# Side-chain requirements for a nanobody against a DUF1840 domain protein

The site on this DUF1840 domain-containing protein from Pseudomonadota posed a problem of mixed chemistry. Its strands placed charged side chains among nonpolar ones, and an adjoining loop ran from acidic residues into a hydrophobic tail. A binder had to cover the nonpolar surface without leaving buried charges unpaired.

Target sequence: MLVRFDSKVGAFSMFEKDARTMIKLMGHSDTIPGAILGADVEKTLQTFQTSLNEVAKQETQDRSTKSDDEEAEESVSVNRRAYPMLELLKKAAKHTETVMWDFDEKLV

Starting nanobody (VHH): EVQLVESGGGLVQAGESLRLSCAASGSISGFFSAGWYRQPPGKQREGVAAIYLSGSKKYAESVKGRFAISKANAKNTVYLQMNSLRPEDTAVYYCKVKLLTKTYWGQGTQVTVSS

Modelled complex:
Amino acid sequence: MLVRFDSKVGAFSMFEKDARTMIKLMGHSDTIPGAILGADVEKTLQTFQTSLNEVAKQETQDRSTKSDDEEAEESVSVNRRAYPMLELLKKAAKHTETVMWDFDEKLV
Amino acid sequence: EVQLVESGGGLVQAGESLRLSCAASGSISGFFSAGWYRQPPGKQREGVAAIYLSGSKKYAESVKGRFAISKANAKNTVYLQMNSLRPEDTAVYYCKVKLLTKTYWGQGTQVTVSS
């Protein structure tokens, strides 16, 4: 299922598995739906950036314990999948705008 | 608690237009999404159009270019402009609003398009 992250400053969607990873990286319980109030977005951005840095450190330490294909795909995928969330949080922090997420509308 | 009331349905001929309104009993300025769904006779309910907090809009392929969704936050109302109506658009049309963690549905309004 697709999850949409939406704010007055922008929006994007991703598959539920990746969305739950992003929500956890924000330091939020991985509940859907959810929201980060505009006043809290700057702290959430800082938490998200710190979480991405910790993931990168862990991947460097663990690369010898996984197959090259699996570990390489996971590490690249997490950083690349995180980019839309990082850009949205940056814009929302700049404008003090709330970010919300929920399962996207399924249209025929 | 929010109540949604649809209006503007009716019987029209193919090629004509209708405008549906969905009046909310409370503020909808903080909604995640608002949308229109329809249930054709003997079929399951299907999504037609949605408008999001960002102002982005989505449409079912079958209605693109003919239908337009909009909102008026000051009036707590969501609209569906339906142009170039076809007999296949015949259905009960429902308003849906996701407000924070709650989803609200209207009672529905009948749209019948005769050939």
């Amino acid at each position: 299922m697709l999850v949409r992250f939406d704010s007055k400053v922008g929006a994007f969607s991703m598959f539920e598995k990746d969305a739950r990873t992003m929500i956890k990286l924000m330091g939020h319980s991985d509940t859907i739906p959810g929201a980060i109030l505009g006043a809290d977005v700057e702290k959430t951005l800082q938490t998200f950036q710190t979480s991405l840095n910790e993931v990168a450190k862990q991947e460097t330490q663990d690369r010898s314990t996984k197959s090259d294909d699996e570990e390489a795909e996971e590490s690249v995928s997490v950083n690349r999948r995180a980019y839309p969330m990082l850009e949205l949080l940056k814009k929302a922090a700049k404008h003090t705008e709330t970010v919300m997420w929920d399962f996207d509308e399924k249209l025929v | 608690e929010v109540q949604l009331v649809e209006s503007g349905g009716g019987l029209v001929q193919a090629g004509e237009s209708l405008r549906l309104s969905c009046a909310a009993s409370g503020s909808i300025s903080g909604f995640f999404s608002a949308g229109w769904y329809r249930q054709p006779p003997g079929k399951q309910r299907e999504g037609v159009a949605a408008i999001y907090l960002s102002g982005s809009k989505k449409y079912a392929e079958s209605v693109k270019g003919r239908f337009a969704i909009s909102k008026a936050n000051a009036k707590n109302t969501v609209y569906l402009q339906m142009n170039s109506l076809r007999p296949e658009d015949t259905a009960v049309y429902y308003c849906k609003v996701k407000l924070l963690t709650k989803t609200y549905w209207g009672q529905g309004t009948q749209v019948t398009v005769s050939s």

All structures and binding changes were computed from predicted interfaces, and none was measured. Numbering was sequential along each chain and followed no antibody scheme. Each step was compared with the working design, the best binder predicted up to that point.

## CDR2 beside the target strands

In the first step, the model indicated that p.Tyr52His would probably compromise binding. The CDR2 tyrosine had packed against target Arg4 and Glu105 and hydrogen-bonded to Asp104. Histidine retained only the Arg4 contact, suggesting that its smaller ring could not span strand and loop. Tyrosine was kept.

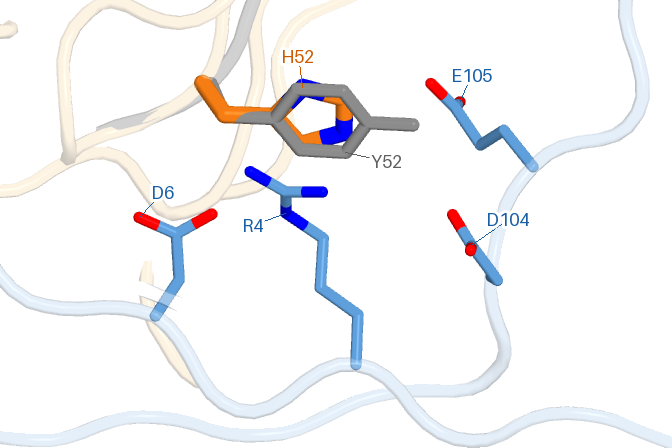
Close-up of p.Tyr52His with target Arg4, Asp6, Asp104 and Glu105, showing the old side chain in gray, the new one in orange and target residues in blue. Each close-up shows one of several predicted models, with close polar atoms joined by dashes; only those that persist from model to model count as bonds in the text.

With p.Leu53Gln, the nanobody was predicted to bind more strongly than the working design. Leucine had touched target Lys8 and made a backbone hydrogen bond to Asp6. Glutamine lay against target Met100 instead, while binder Tyr52 and Ser54 gained packing on target Asp6 and Ser7, respectively. A long, neutral polar side chain may have suited this partly charged surface better. The mutation was carried forward.

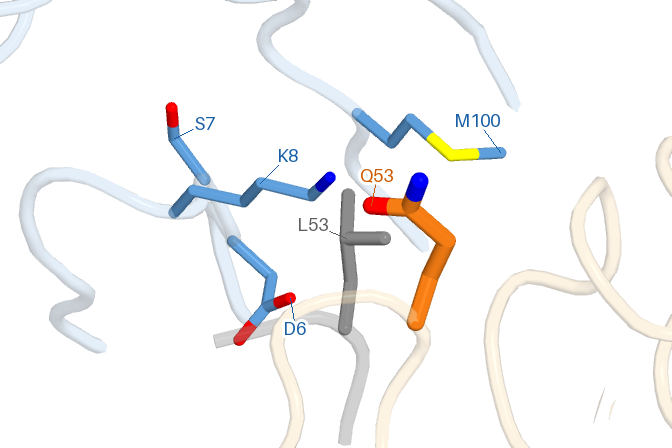
The p.Leu53Gln mutation with target Asp6, Ser7, Lys8 and Met100.

## CDR1, CDR3 and CDR2 around the strands and acidic loop

The p.Lys96His variant was a worse predicted binder than the working design and was set aside. The CDR3 lysine had formed a salt bridge with target Glu105, which histidine only grazed. Being shorter and mostly uncharged, histidine was probably a poor partner for the carboxylate.

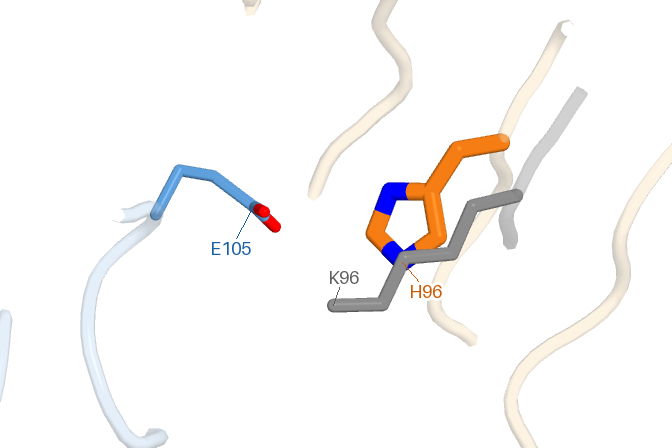
The p.Lys96His mutation with target Glu105.

Evaluation of p.Phe32Thr showed that it greatly hurt computed binding. The CDR1 phenylalanine had rested on target Arg4, Asp6, Met100, Trp101 and Asp102, whereas threonine made only marginal contact with Asp6 and Met100. A small polar side chain apparently could not replace the ring's broad coverage, and phenylalanine stayed.

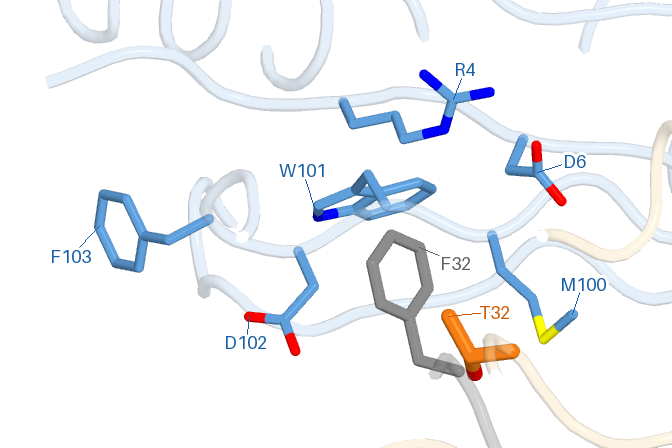
The p.Phe32Thr mutation with target Arg4, Asp6, Met100, Trp101, Asp102 and Phe103.

The binder bearing p.Thr101Leu performed about like the working design in the model. The CDR3 threonine had scarcely reached target Pro33, while leucine packed on both Pro33 and Gly34. The added contact brought no clear predicted benefit, and the mutation was not retained.

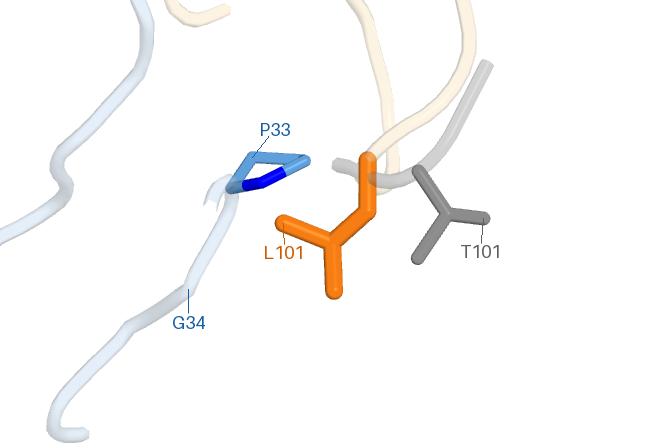
The p.Thr101Leu mutation with target Pro33 and Gly34, the old binder laid onto the new pose.

Introducing p.Tyr52Arg was expected to compromise binding severely. The binder's tyrosine had contacted target Arg4, Asp6, Asp104 and Glu105, but the variant could not be placed reliably on the target. Loss of the ring and a positive charge near target Arg4 were plausible causes, although no dependable structure could confirm either. The working design was unchanged.

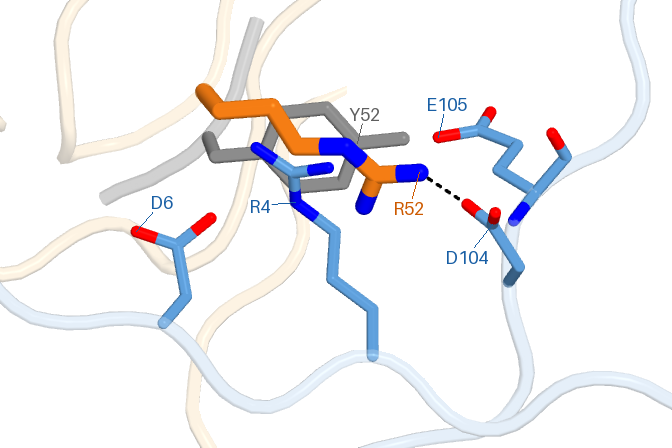
The p.Tyr52Arg mutation with target Arg4, Asp6, Asp104 and Glu105.

With p.Phe32Arg/p.Ser33Ala, the nanobody was predicted to bind far more weakly, and the pair was dropped. It removed both the CDR1 ring and a serine that had hydrogen-bonded to target Glu105. The modelled binding geometry was again uncertain. The result was consistent with a need for binder Phe32, but the two effects could not be separated.

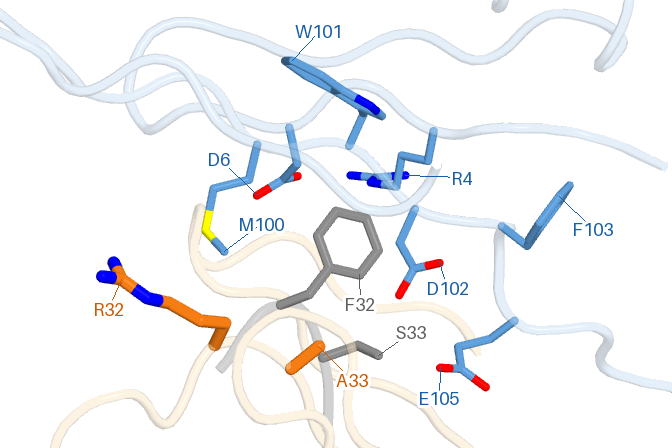
The p.Phe32Arg/p.Ser33Ala variant laid onto the earlier design's pose, with target Arg4, Asp6, Met100, Trp101, Asp102, Phe103 and Glu105.

## The target tail and the Pro33–Gly34 patch

The p.Ala50Leu variant was a better predicted binder than the working design, which it replaced. At this CDR2 position, alanine had touched only target Glu105, whereas leucine also reached Leu107. The larger nonpolar side chain probably filled space against the hydrophobic tail. Binder Gln53 also picked up a backbone hydrogen bond to target Asp6, and binder Ser56 a hydrogen bond to target Arg4.

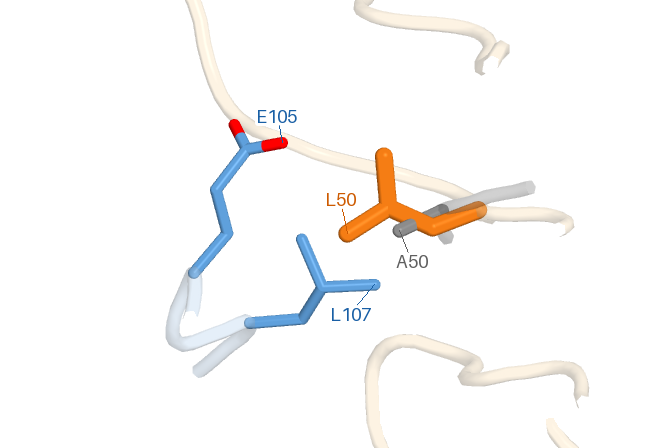
The p.Ala50Leu mutation with target Glu105 and Leu107.

The next step evaluated p.Ala34Leu/p.Leu100Val, which greatly helped computed binding. Both mutations were carried forward. In CDR3, leucine had packed only on target Gly34, while the more compact valine met Pro33, Gly34 and Met100. Binder Ser54 gained a backbone-to-backbone hydrogen bond with target Ser7 and packing on Gly10. Binder position 34, in CDR1, made no consistent target contact with either side chain, so any effect there was presumably indirect. Neither mutation was tested alone, and the gain could be assigned only to the pair.

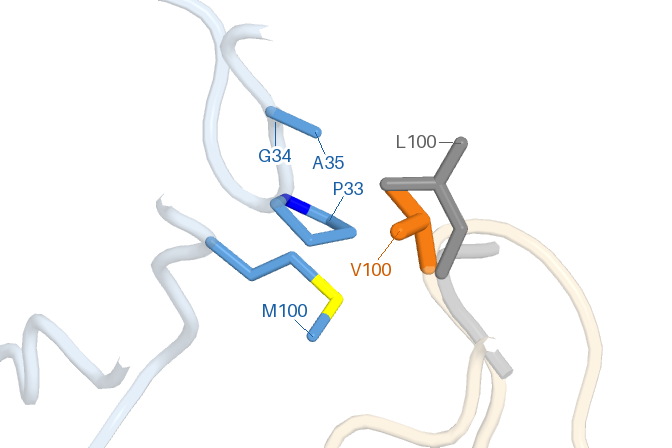
The p.Leu100Val mutation with target Pro33, Gly34, Ala35 and Met100.

## CDR2 and its neighbours between Arg4 and Leu107 of the target

The binder bearing p.Phe31Leu/p.Tyr52Gly fell far short of the working design in the model and was discarded. Binder position 31, in CDR1, only brushed target Met100 before and after. Glycine gave up nearly all of the tyrosine's packing on target Arg4 and Asp6, and binder Ser56 lost its hydrogen bond to Arg4. The contacts pointed to position 52, though this step did not isolate it.

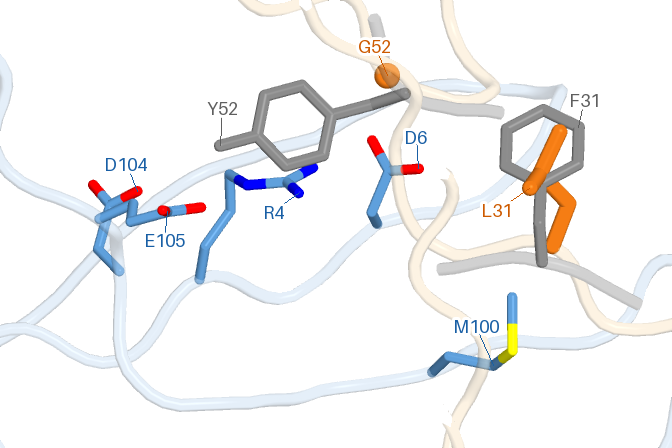
The p.Phe31Leu/p.Tyr52Gly mutations with target Arg4, Asp6, Met100, Asp104 and Glu105.

The model indicated that p.Leu50Asp would probably impair binding severely. Aspartate lost the leucine's packing on target Glu105 and hardly touched Leu107. Binder Tyr37 and Lys96 lost their hydrogen bond and salt bridge to Glu105, and binder Glu61 its backbone bond to target Val108. A carboxylate beside Glu105 was likely to be both repelled and costly to bury. Leucine was kept.

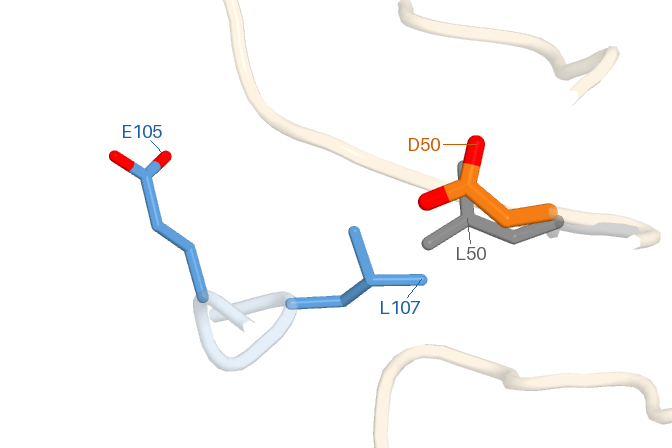
The p.Leu50Asp mutation with target Glu105 and Leu107.

With p.Tyr52Met, the nanobody was predicted to bind much more weakly than the working design. Methionine kept the contact with target Arg4 but not Asp6, and binder Ser54 lost its hold on target Ser7 and Gly10. A flexible hydrophobic chain seemed unable to stand in for the flat ring, so tyrosine remained.

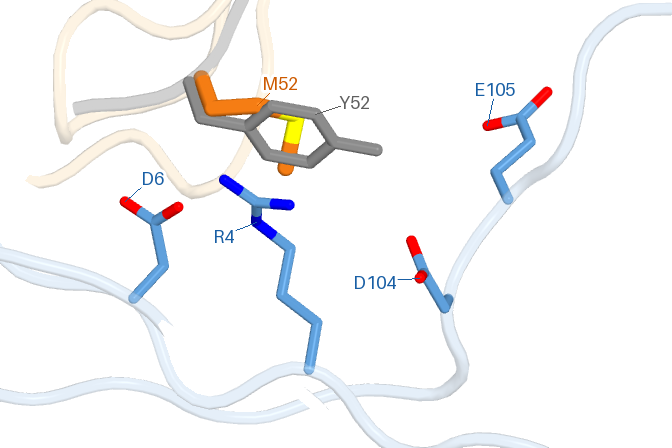
The p.Tyr52Met mutation with target Arg4, Asp6, Asp104 and Glu105.

The p.Gly30Tyr/p.Tyr52His variant was a worse predicted binder and was not adopted. The new CDR1 tyrosine only skimmed target Thr98, much as glycine had skimmed Met100. Histidine preserved packing on target Arg4 and Asp6, yet binder Ser54 again lost target Ser7 and Gly10, and binder Val100 left target Pro33. The outcome matched that of histidine alone in the earlier background, but the share due to position 30 was unknown.

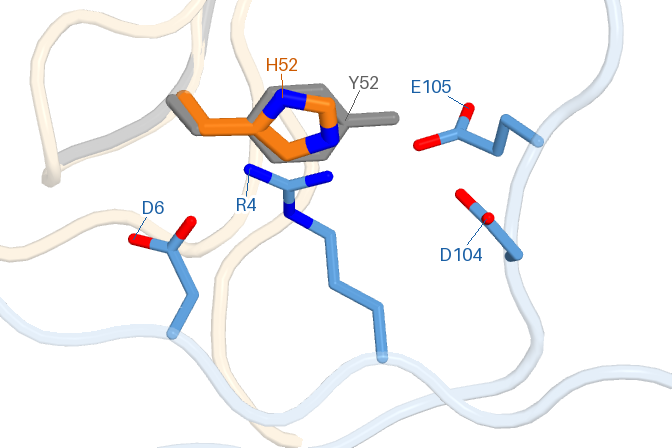
The p.Tyr52His mutation with target Arg4, Asp6, Asp104 and Glu105.

On evaluation, p.Leu50Val hurt computed binding and was left out. Valine still packed on target Glu105 but, like the original alanine, missed Leu107, presumably for lack of length. Contacts elsewhere were both gained and lost, and even a new salt bridge from binder Lys98 to target Glu105 did not compensate.

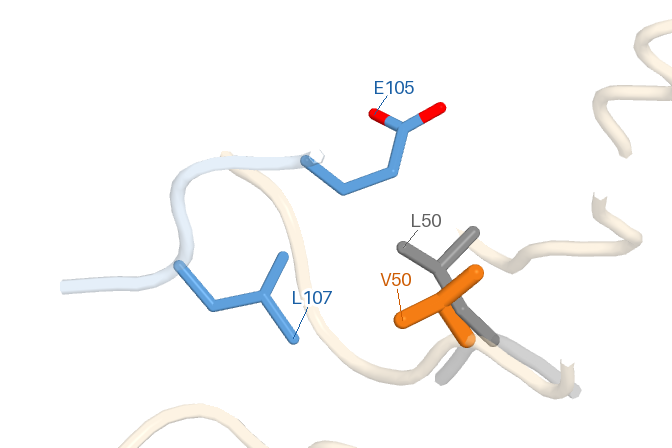
The p.Leu50Val mutation with target Glu105 and Leu107.

The binder bearing p.Tyr52Gly alone was predicted to underperform the working design by a wide margin, and it was rejected. Packing on target Arg4 and Asp6 almost vanished, and the hydrogen bond from binder Ser56 to Arg4 was lost again. Removing the tyrosine side chain was thus sufficient for a large predicted loss, without any change at binder position 31.

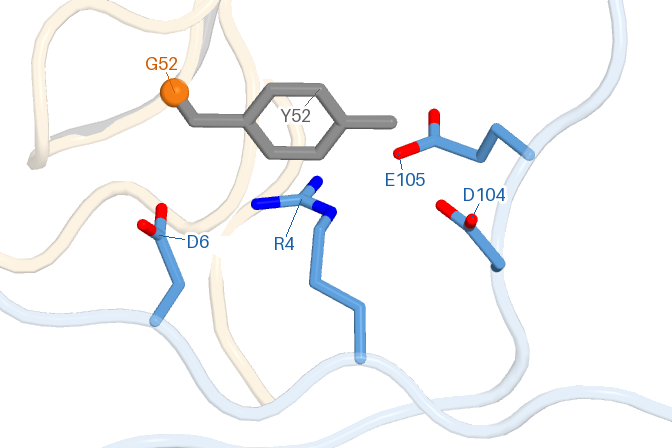
The p.Tyr52Gly mutation with target Arg4, Asp6, Asp104 and Glu105.

Making p.Leu50Ile/p.Tyr59Arg was expected to compromise binding, and the pair was not kept. Isoleucine contacted target Glu105 and Leu107 as leucine had, and CDR2 position 59 stayed at the fringe of Leu107, so the local contacts did not explain the result. Farther away, binder Ser54 lost target Ser7 and Gly10, and binder Val100 lost target Pro33. This suggested a shifted fit that could not be traced to either mutation.

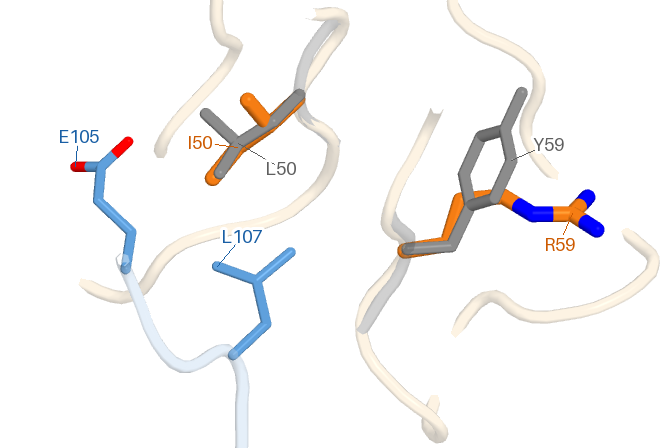
The p.Leu50Ile/p.Tyr59Arg mutations with target Glu105 and Leu107.

## The resulting interface

The best design overall carried p.Ala34Leu/p.Ala50Leu/p.Leu53Gln/p.Leu100Val. Its interface was modelled with confidence, and its predicted binding was far better than that of the starting nanobody.

Best design: EVQLVESGGGLVQAGESLRLSCAASGSISGFFSLGWYRQPPGKQREGVALIYQSGSKKYAESVKGRFAISKANAKNTVYLQMNSLRPEDTAVYYCKVKLVTKTYWGQGTQVTVSS

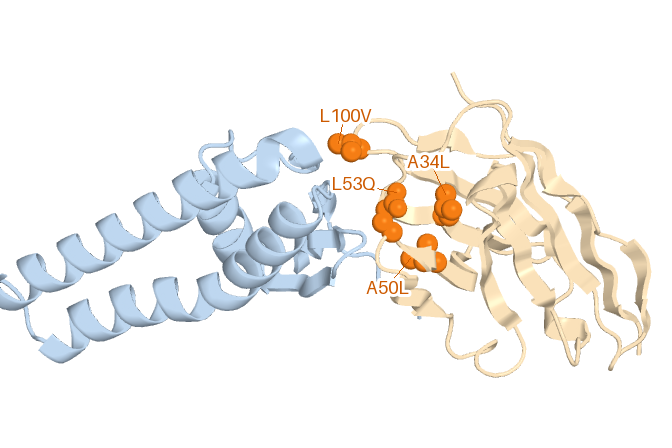
The whole final complex, with the target in pale blue, the binder in pale orange and side chains that differ from the start as orange spheres.

On the target's strands, the predictions favored two aromatic binder residues: Phe32 over target Arg4, Met100, Trp101 and Asp102, and Tyr52 against target Arg4 and Asp6. Beside them, neutral polar Gln53 and Ser54 of the binder hydrogen-bonded to the target's Asp6–Ser7 segment. Binder Val100 covered target Pro33, Gly34 and Met100, although its benefit was seen only together with binder Leu34.

At the acidic loop and tail, the predictions favored a lysine at binder position 96 to pair with target Glu105, and a leucine at position 50 to reach target Leu107. Binder Lys58 and Lys98 formed salt bridges with target Asp104 and Asp102, respectively, and framework Tyr37 and Glu61 hydrogen-bonded to target Glu105 and Val108, but these binder positions were never varied.

The predictions argued against giving up the ring at binder position 32, shortening the side chain at 50 or making it acidic, and exchanging the lysine at 96 for histidine. They also disfavored every replacement tried for binder Tyr52, with histidine, the only aromatic one, costing least.